# Designing a minibinder for a DksA C4-type domain-containing protein

The target is a DksA C4-type domain-containing protein from Betaproteobacteria, possibly just one domain of it.

Target sequence: MNKELDDQLCQRYPKIFDDCRRTMCNDGWFDLLDVLCERLQFWTDHNRAPQVVVSQVKEKWGELSFYGQGGNQEQDGMITMAEGMSARICEHCGKPGTTLVSGEIYLTRCQEHAPSRGSVAAEQ

Starting binder: VKVNDFFDELLRRFARYYNDEEAAKLRELARLMRLFYRQYRRADAKDRSQFRRAFRAAFRRLR

Predicted complex (target, then binder):
């Protein structure tokens, strides 16, 4: 993600992003990550849930992969929901999107940010 | 404490990006995710891992 947005996540959630490692996804998933991390931290701070610490955040097969450690059942459920939601959010801009497949390449994009077409088909 | 609070926050955050048709799709998606989260919370650890993989596969195929 761009440096300013990664810095905001790290500043807002210093216990989750304890090493301030960059996210390996595009800016369109910033709001998704911000809501997820706020709810994870809220559960730690107010519902006696454990502290989630992320080791890696990236795009994988057109979806968000959030590698958080230490969470309880409810925090893991929130992570799973956020990862599922990412398949319908344009990774580039955050507008509604779909996963597109070209050979072994998977992208989740809105119509405006979909790659130029001749050969990309939507995943069935 | 509240699955609805998490999910309501997601919906509220993304509603500003969506027109009426897209918002209707998002509300339907939200209904399915609430059902999934309720089942996921009650599953044991082995079942949760298998359920998560099945959910991601099914979710990728939803329109």
């Amino acid at each position: 993600m761009n440096k300013e947005l990664d810095d905001q996540l790290c500043q807002r959630y210093p216990k989750i992003f304890d090493d301030c490692r960059r996210t390996m996804c595009n800016d369109g998933w910033f709001d998704l990550l911000d809501v997820l991390c706020e709810r994870l931290q809220f559960w730690t701070d107010h519902n006696r849930a454990p502290q989630v610490v992320v080791s890696q955040v990236k795009e994988k097969w057109g979806e968000l992969s959030f590698y958080g450690q230490g969470g309880n059942q409810e925090q893991d459920g929130m992570i799973t929901m956020a990862e599922g939601m990412s398949a319908r959010i344009c990774e580039h801009c955050g507008k509604p999107g779909t996963t597109l497949v070209s050979g072994e390449i998977y992208l989740t994009r809105c119509q405006e940010h979909a790659p130029s077409r001749g050969s990309v088909a939507a995943e069935q | 404490v509240k699955v609805n609070d998490f999910f309501d926050e997601l919906l509220r955050r993304f509603a500003r990006y969506y027109n009426d048709e897209e918002a209707a799709k998002l509300r339907e998606l939200a209904r399915l995710m609430r059902l999934f989260y309720r089942q996921y919370r009650r599953a044991d650890a082995k079942d949760r891992s298998q359920f998560r993989r099945a959910f991601r596969a099914a979710f990728r195929r939803l329109r």

All structures and effects described here are model predictions, untested by experiment.

## Round 1

Problem. How do the binder substitutions Val1→Tyr, Phe14→Leu and Arg56→Lys affect the starting design?

Solution. Predicted binding hardly changes, so the starting design stays. In helix 1, Phe14 rests against target Asp31, Leu32 and Ile89, whereas the smaller leucine only grazes Asp31 and Ile89. Lys56 preserves the salt bridge to target Glu83, and Tyr1 adds only glancing contacts.

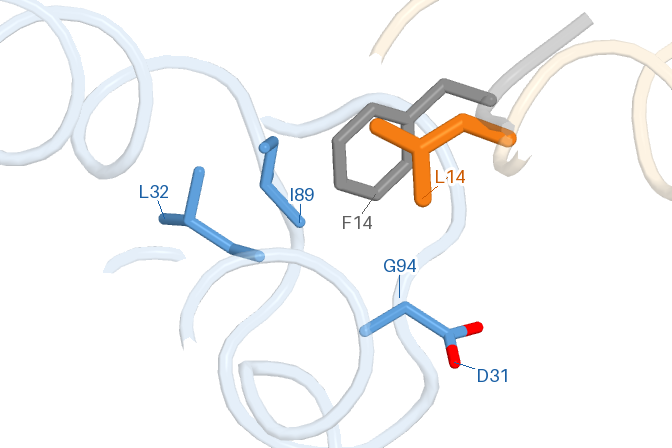
Phe14→Leu near target Asp31, Leu32 and Ile89, with the old side chain gray, the new one orange and target residues blue. The close-ups each come from a single predicted structure, whose polar contacts are dashed; a bond that most other predictions lack is treated as absent in the text.

## Round 2

Problem. What follows from Phe6→Thr, Glu22→Pro, Arg48→Met and Arg60→Gln?

Solution. The set is predicted to impair binding and is dropped. The binder cannot be placed reliably, so its new contacts are unknown. Threonine may be too small to replace Phe6 against target Leu36, Arg39, Met78 and Met81, while glutamine lacks the charge that pairs Arg60 with target Glu63 and Glu123.

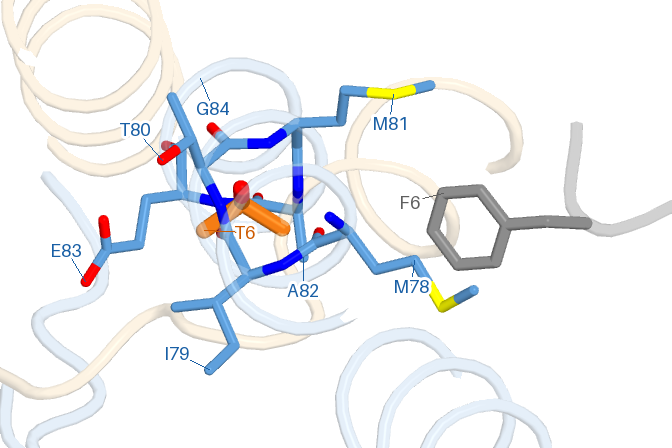
Phe6→Thr near target Met78 and Met81, with the variant laid onto the earlier design's pose.

## Round 3

Problem. How does the binder fare with Asp5→Glu, Tyr37→Gln and Arg60→Glu?

Solution. These substitutions are predicted to diminish binding and are discarded. The binder's position is uncertain, but repulsion is plausible: Glu60 puts a negative charge where arginine paired with two target glutamates. Gln37 also removes a ring that lay against target Gly77 and Met81.

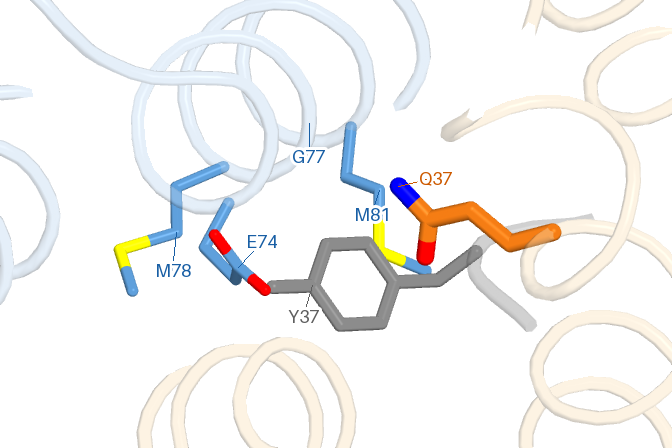
Tyr37→Gln near target Glu74, Gly77 and Met81.

## Round 4

Problem. What do Met33→Arg, Arg52→Val and Phe59→Tyr do together?

Solution. They are predicted to impair binding, and none is kept. No dependable arrangement emerges. Met33 in helix 2 meets target Met81 and Met85, and Phe59 in helix 3 covers target Gly84 and Met85. Adding a charge and a hydroxyl to this nonpolar patch could be costly.

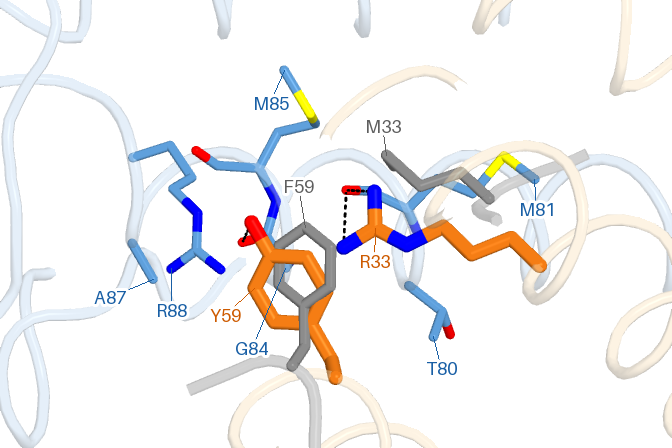
Phe59→Tyr and Met33→Arg near target Met81, Gly84 and Met85.

## Round 5

Problem. What is the effect of Glu22→Met, Arg41→Asp and Phe59→Met?

Solution. The combination is predicted to diminish binding and is set aside. With the docking unresolved, the cause is unclear. Arg41 lies against target Glu74, which might repel an aspartate, but the other substitutions also alter contacts, at target Pro96, Gly84 and Met85.

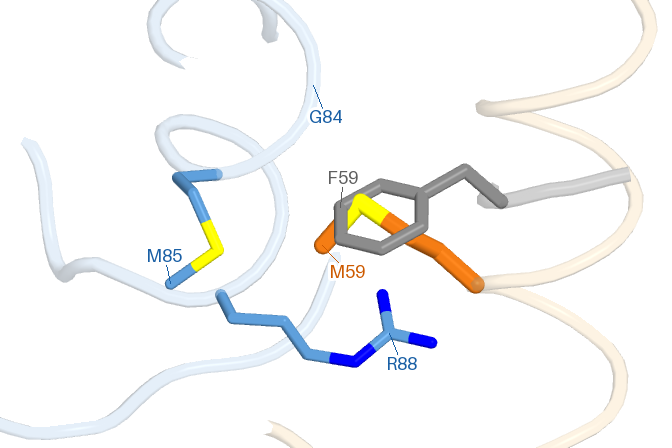
Phe59→Met near target Gly84, Met85 and Arg88.

## Round 6

Problem. How does binding respond to Arg13→Tyr in helix 1 and Phe55→Val in helix 3?

Solution. The pair is predicted to impair binding, so the starting design remains. The modelled complex is unreliable. Tyrosine cannot reproduce the salt bridges from Arg13 to target Asp31 and Asp34, and valine may fall short of target Thr80, which Phe55 reaches.

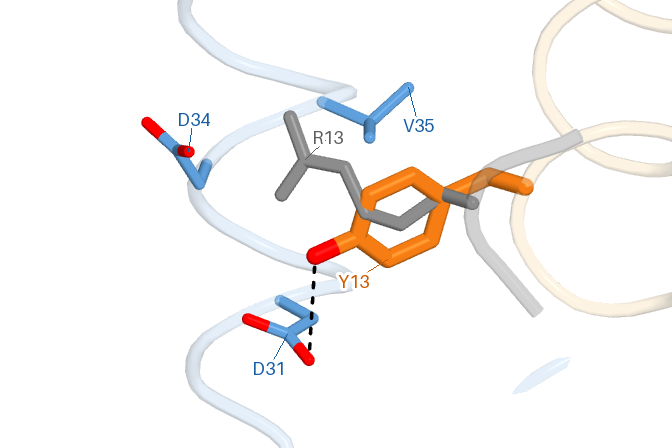
Arg13→Tyr near target Asp31, Asp34 and Val35.

## Round 7

Problem. What happens with Lys2→Asn, Glu9→Ala and Arg56→Lys?

Solution. The trio is predicted to improve binding and becomes the best design so far. Lys56 lets go of target Glu83, which pairs with binder Arg52 instead, and binder Asp5 gains a salt bridge to target Arg39. Alanine may suit the neighborhood of nonpolar target Val35 better than glutamate, though it makes only light contact. No substitution can be credited individually.

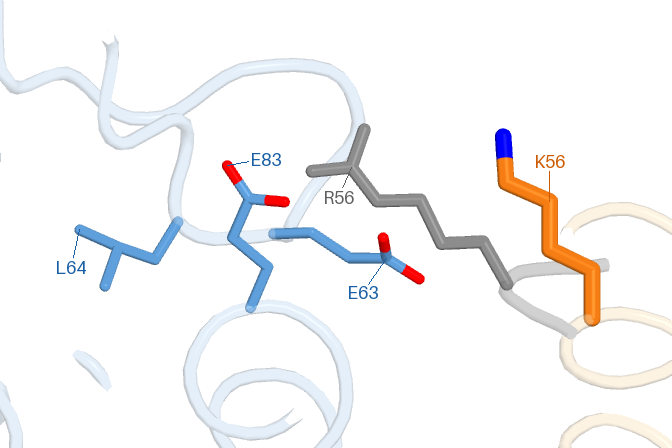
Arg56→Lys near target Glu63 and Glu83.

## Round 8

Problem. What does Gln50→Ala in helix 3 do by itself?

Solution. It is predicted to leave binding about the same and is not retained. Neither side chain maintains contact with the target, consistent with a position outside the interface.

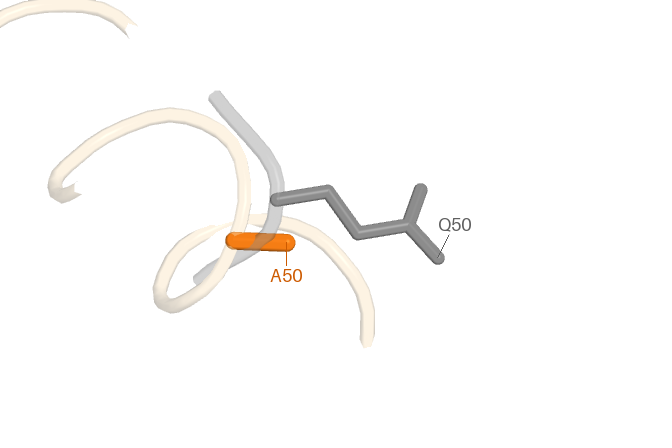
Gln50→Ala, with no target residue close enough to draw.

## Round 9

Problem. How do Val3→Ile and Arg52→Lys compare with the best design so far?

Solution. Together they are predicted to boost binding, and both carry forward. In the N-terminal loop, Val3 only brushed target Trp43, but the larger isoleucine settles against target Met78 and Met81. Lys52 trades target Glu83 for a salt bridge with Asp76 and leans on Thr80. Either nonpolar burial or the new pairing could help.

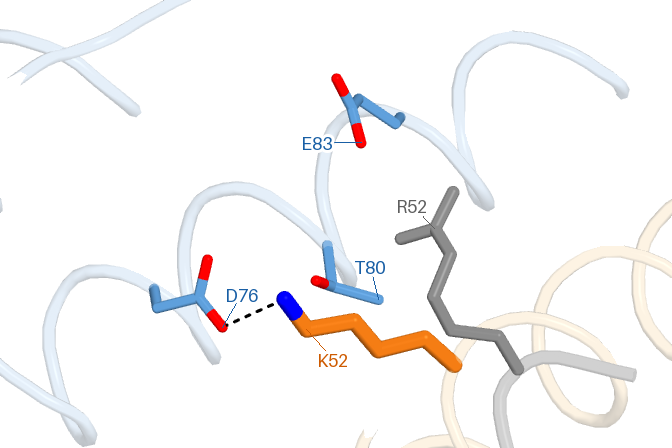
Arg52→Lys near target Asp76, Thr80 and Glu83.

## Round 10

Problem. What comes of the helical substitutions Ala15→Arg, Gln39→Arg, Phe51→Leu and Ala58→Glu?

Solution. They are predicted to improve binding, and all are adopted. None of these binder positions engages the target before or after, so their contacts do not explain the gain. The effect may be indirect: binder Phe59 now lies against target Arg88, and binder Arg60 hydrogen-bonds to target Thr99.

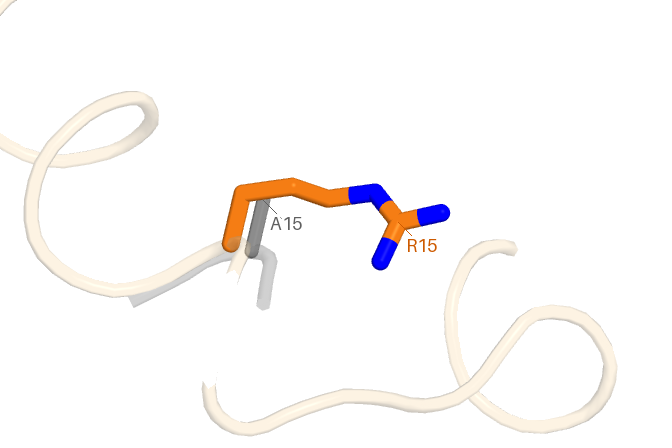
Ala15→Arg, with no target residue close enough to draw.

## Round 11

Problem. Where do Phe7→Ile, Phe14→Asp and Tyr37→Phe lead?

Solution. This variant is predicted to impair binding severely and is rejected. Ile7 loses the contact with target Met81, while Phe37 retains its own. Asp14 abandons target Asp31, Leu32 and Ile89. It is a likely culprit, since it replaces a hydrophobic ring with a negative charge near another aspartate.

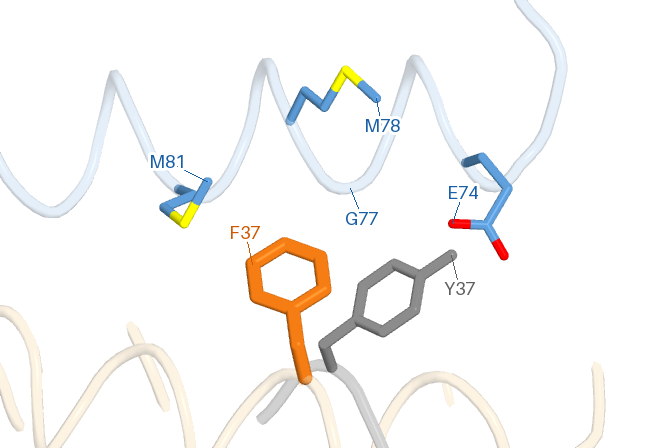
Tyr37→Phe near target Glu74, Gly77 and Met81.

## Round 12

Problem. What results from Phe6→Gly, Leu29→Glu and Arg48→Tyr?

Solution. They are predicted to diminish binding sharply and are abandoned. No trustworthy placement is found. Glycine presumably leaves empty the hydrophobic site Phe6 fills, Glu29 brings charge to where leucine met target Met85 and Arg88, and Tyr48 replaces an arginine touching target Gln73.

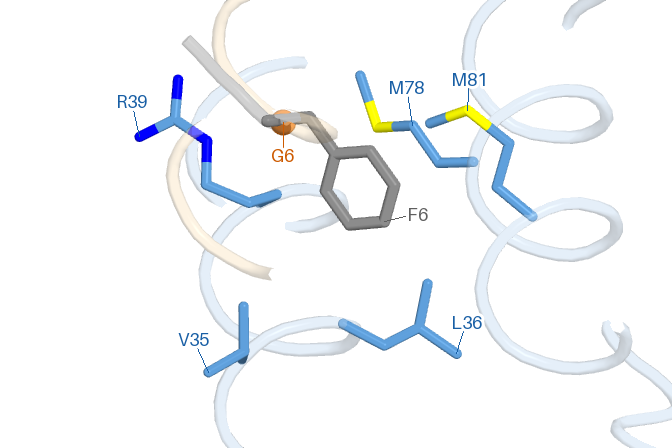
Phe6→Gly near target Leu36, Arg39, Met78 and Met81.

## Round 13

Problem. What does Phe59→Met do alone?

Solution. It is predicted to boost binding and joins the best design so far. Methionine keeps the contacts with target Gly84 and Met85 and the backbone hydrogen bond to Arg88, but no longer presses against Arg88. A flexible chain may fit this surface better than a ring. The setback in round 5 therefore probably came from the accompanying substitutions, although that background differed.

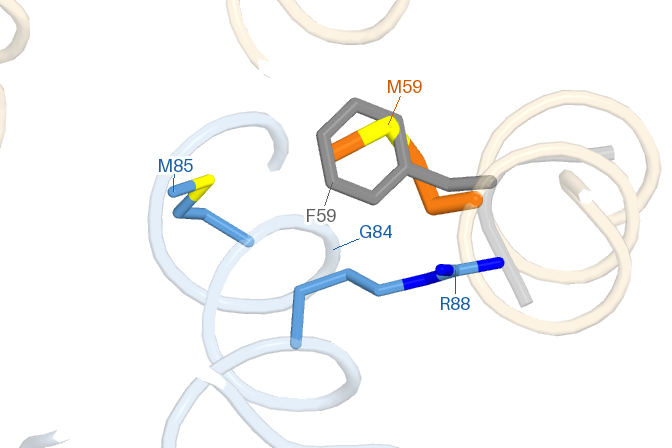
Phe59→Met near target Gly84, Met85 and Arg88.

## Round 14

Problem. How does the design respond to Phe6→Ile, Tyr17→Trp and Leu62→Pro?

Solution. Predicted binding is essentially unchanged, and the set is not kept. Ile6 holds target Leu36, Arg39 and Met78 but loses Met81. Trp17 gives up a hydrogen bond to target Asp31, and Pro62 loses the backbone one to Arg88. New contacts from binder Leu10 and Phe14 to target Met85 may compensate.

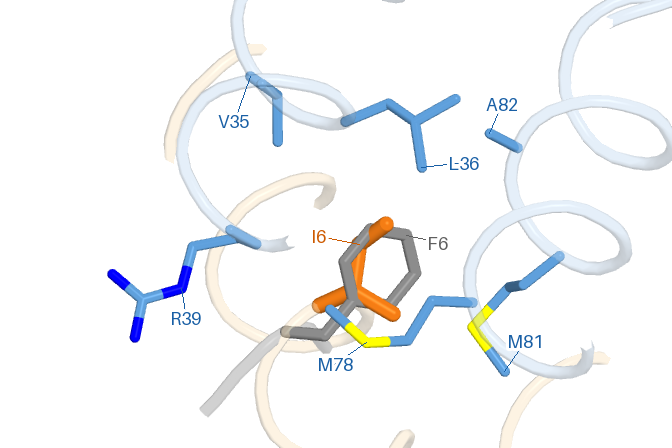
Phe6→Ile near target Leu36, Arg39, Met78 and Met81.

## Round 15

Problem. What is the outcome of Phe6→Leu, Leu10→Tyr and Phe36→His?

Solution. The changes are predicted to impair binding greatly and are discarded. Leu6 loses target Leu36 and Met81, and the more polar His36 only skims target Thr80 and Met81, where phenylalanine sat firmly. Tyr10 adds target Leu32 to its Val35 contact. Poorer coverage of the hydrophobic center may be responsible.

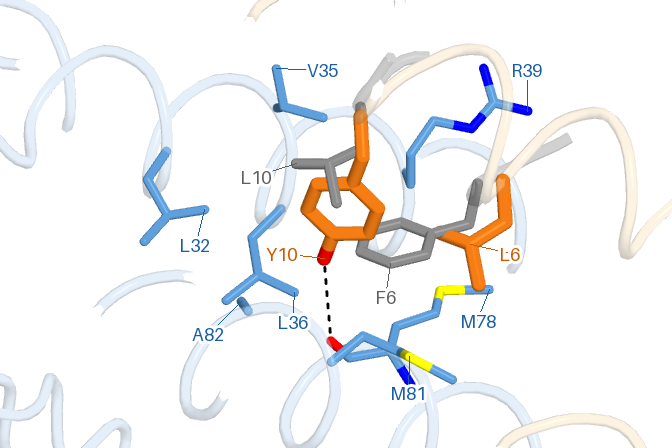
Phe6→Leu and Leu10→Tyr near target Leu32, Val35, Leu36 and Met81.

## Round 16

Problem. What do Val1→Thr, Arg13→Ala, Lys52→His and Leu62→Ile bring?

Solution. They are predicted to diminish binding, so none carries forward. Ala13 forfeits the salt bridges to target Asp31 and Asp34, and His52 exchanges the one to Asp76 for a hydrogen bond to Thr80. These losses probably outweigh Ile62's added contact with target Arg88. Thr1 shifts from target Trp43 to Asn47.

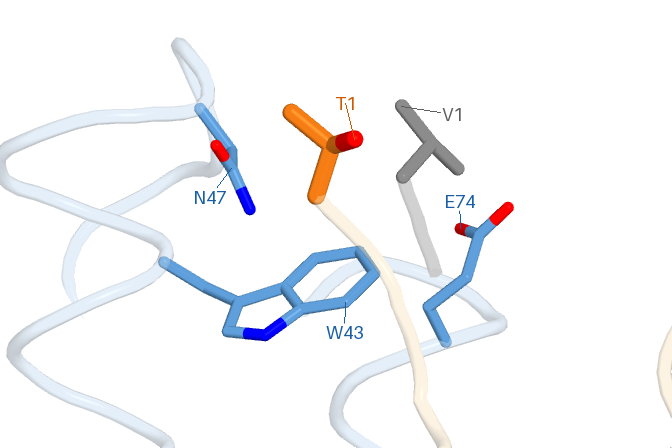
Val1→Thr near target Trp43 and Asn47.

## Round 17

Problem. What is the effect of Tyr40→Phe in helix 2?

Solution. It is predicted to make little difference to binding and is not adopted. The hydrogen bond to target Asp76 disappears, but the ring lies against Gln73, Asp76 and Gly77, and the backbone hydrogen bond to Gln73 survives. The hydroxyl appears dispensable.

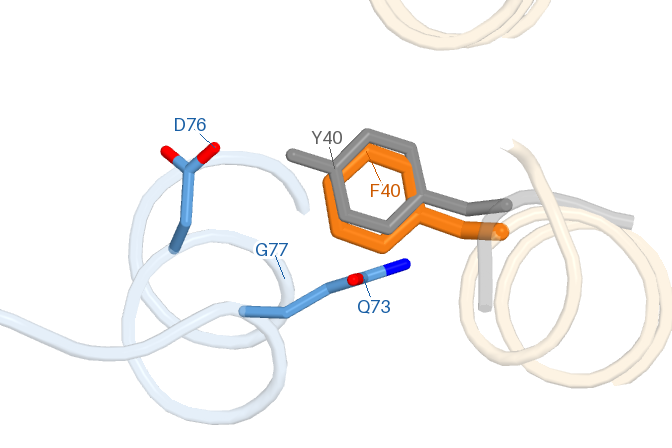
Tyr40→Phe near target Gln73, Asp76 and Gly77.

## Round 18

Problem. What happens when Phe7→Tyr and Tyr37→Lys accompany Tyr40→Phe?

Solution. The three are predicted to improve binding and are all kept. Tyr37 rested against target Glu74 and Met81, whereas Lys37 forms a salt bridge with Glu74. Tyr7 grazes target Met81, which Phe7 had ceased to contact. Because Phe40 was neutral alone, the new charge pair is a plausible contributor, though it is not isolated.

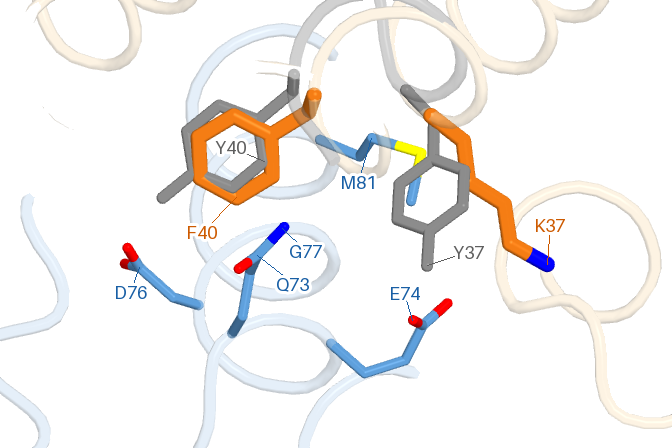
Tyr40→Phe and Tyr37→Lys near target Gln73, Glu74, Asp76 and Gly77.

## Round 19

Problem. What does Arg48→Gly in helix 3 do?

Solution. This single substitution is predicted to diminish binding drastically and is rejected. The hydrogen bond to target Gln73 vanishes, and binder Phe36 loses target Gly77 and Thr80. Glycine may also loosen the helix, which would help explain so large an effect.

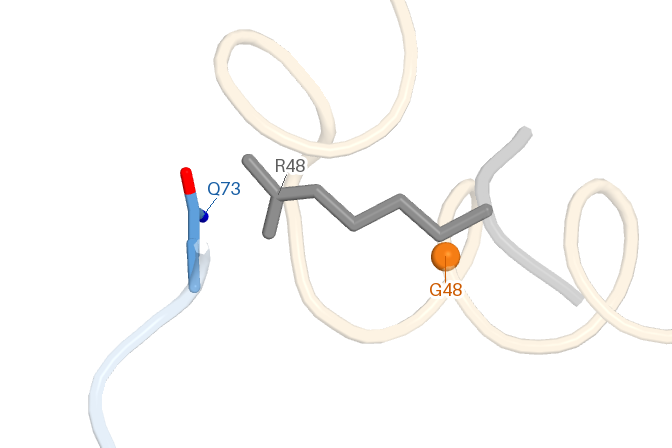
Arg48→Gly near target Gln73.

## What this target wants

The best design overall comes from round 18 and combines the substitutions of rounds 7, 9, 10, 13 and 18. Its interface is modelled with confidence, and it is predicted to bind far better than the starting design.

Final binder: VNINDFYDALLRRFRRYYNDEEAAKLRELARLMRLFKRRFRRADAKDRSQLKRAFKAEMRRLR

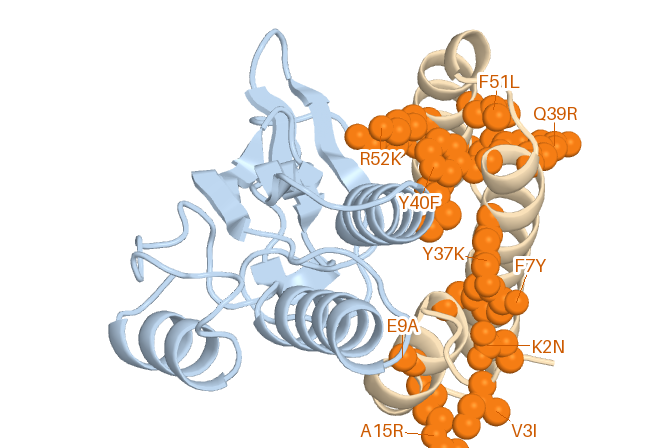
The final complex, with the target pale blue, the binder pale orange and side chains that differ from the start as orange spheres.

The predictions favor a hydrophobic center. Binder Phe6, Leu10, Phe14, Leu29, Met33, Phe36 and Phe55 cover a target surface including Leu32, Val35, Leu36, Met78, Met81 and Met85. Flexible methionine is preferred to phenylalanine at binder position 59, while either phenylalanine or tyrosine serves at 40.

Around that center, they favor positive side chains facing the target's acids: Arg13 and Arg16 at Asp31, with Arg13 also reaching Asp34; Lys37 and Arg41 at Glu74; Lys52 at Asp76; Lys56 at Glu83; and Arg60 at Glu63. Binder Arg48 is favored beside target Gln73.

The predictions argue against glycine at binder position 48. Less firmly, because these changes came in groups, they discourage very small residues at 6, charged or polar ones at 14, 29, 33 and 36, acids at 41 and 60, and removing the charge at 13.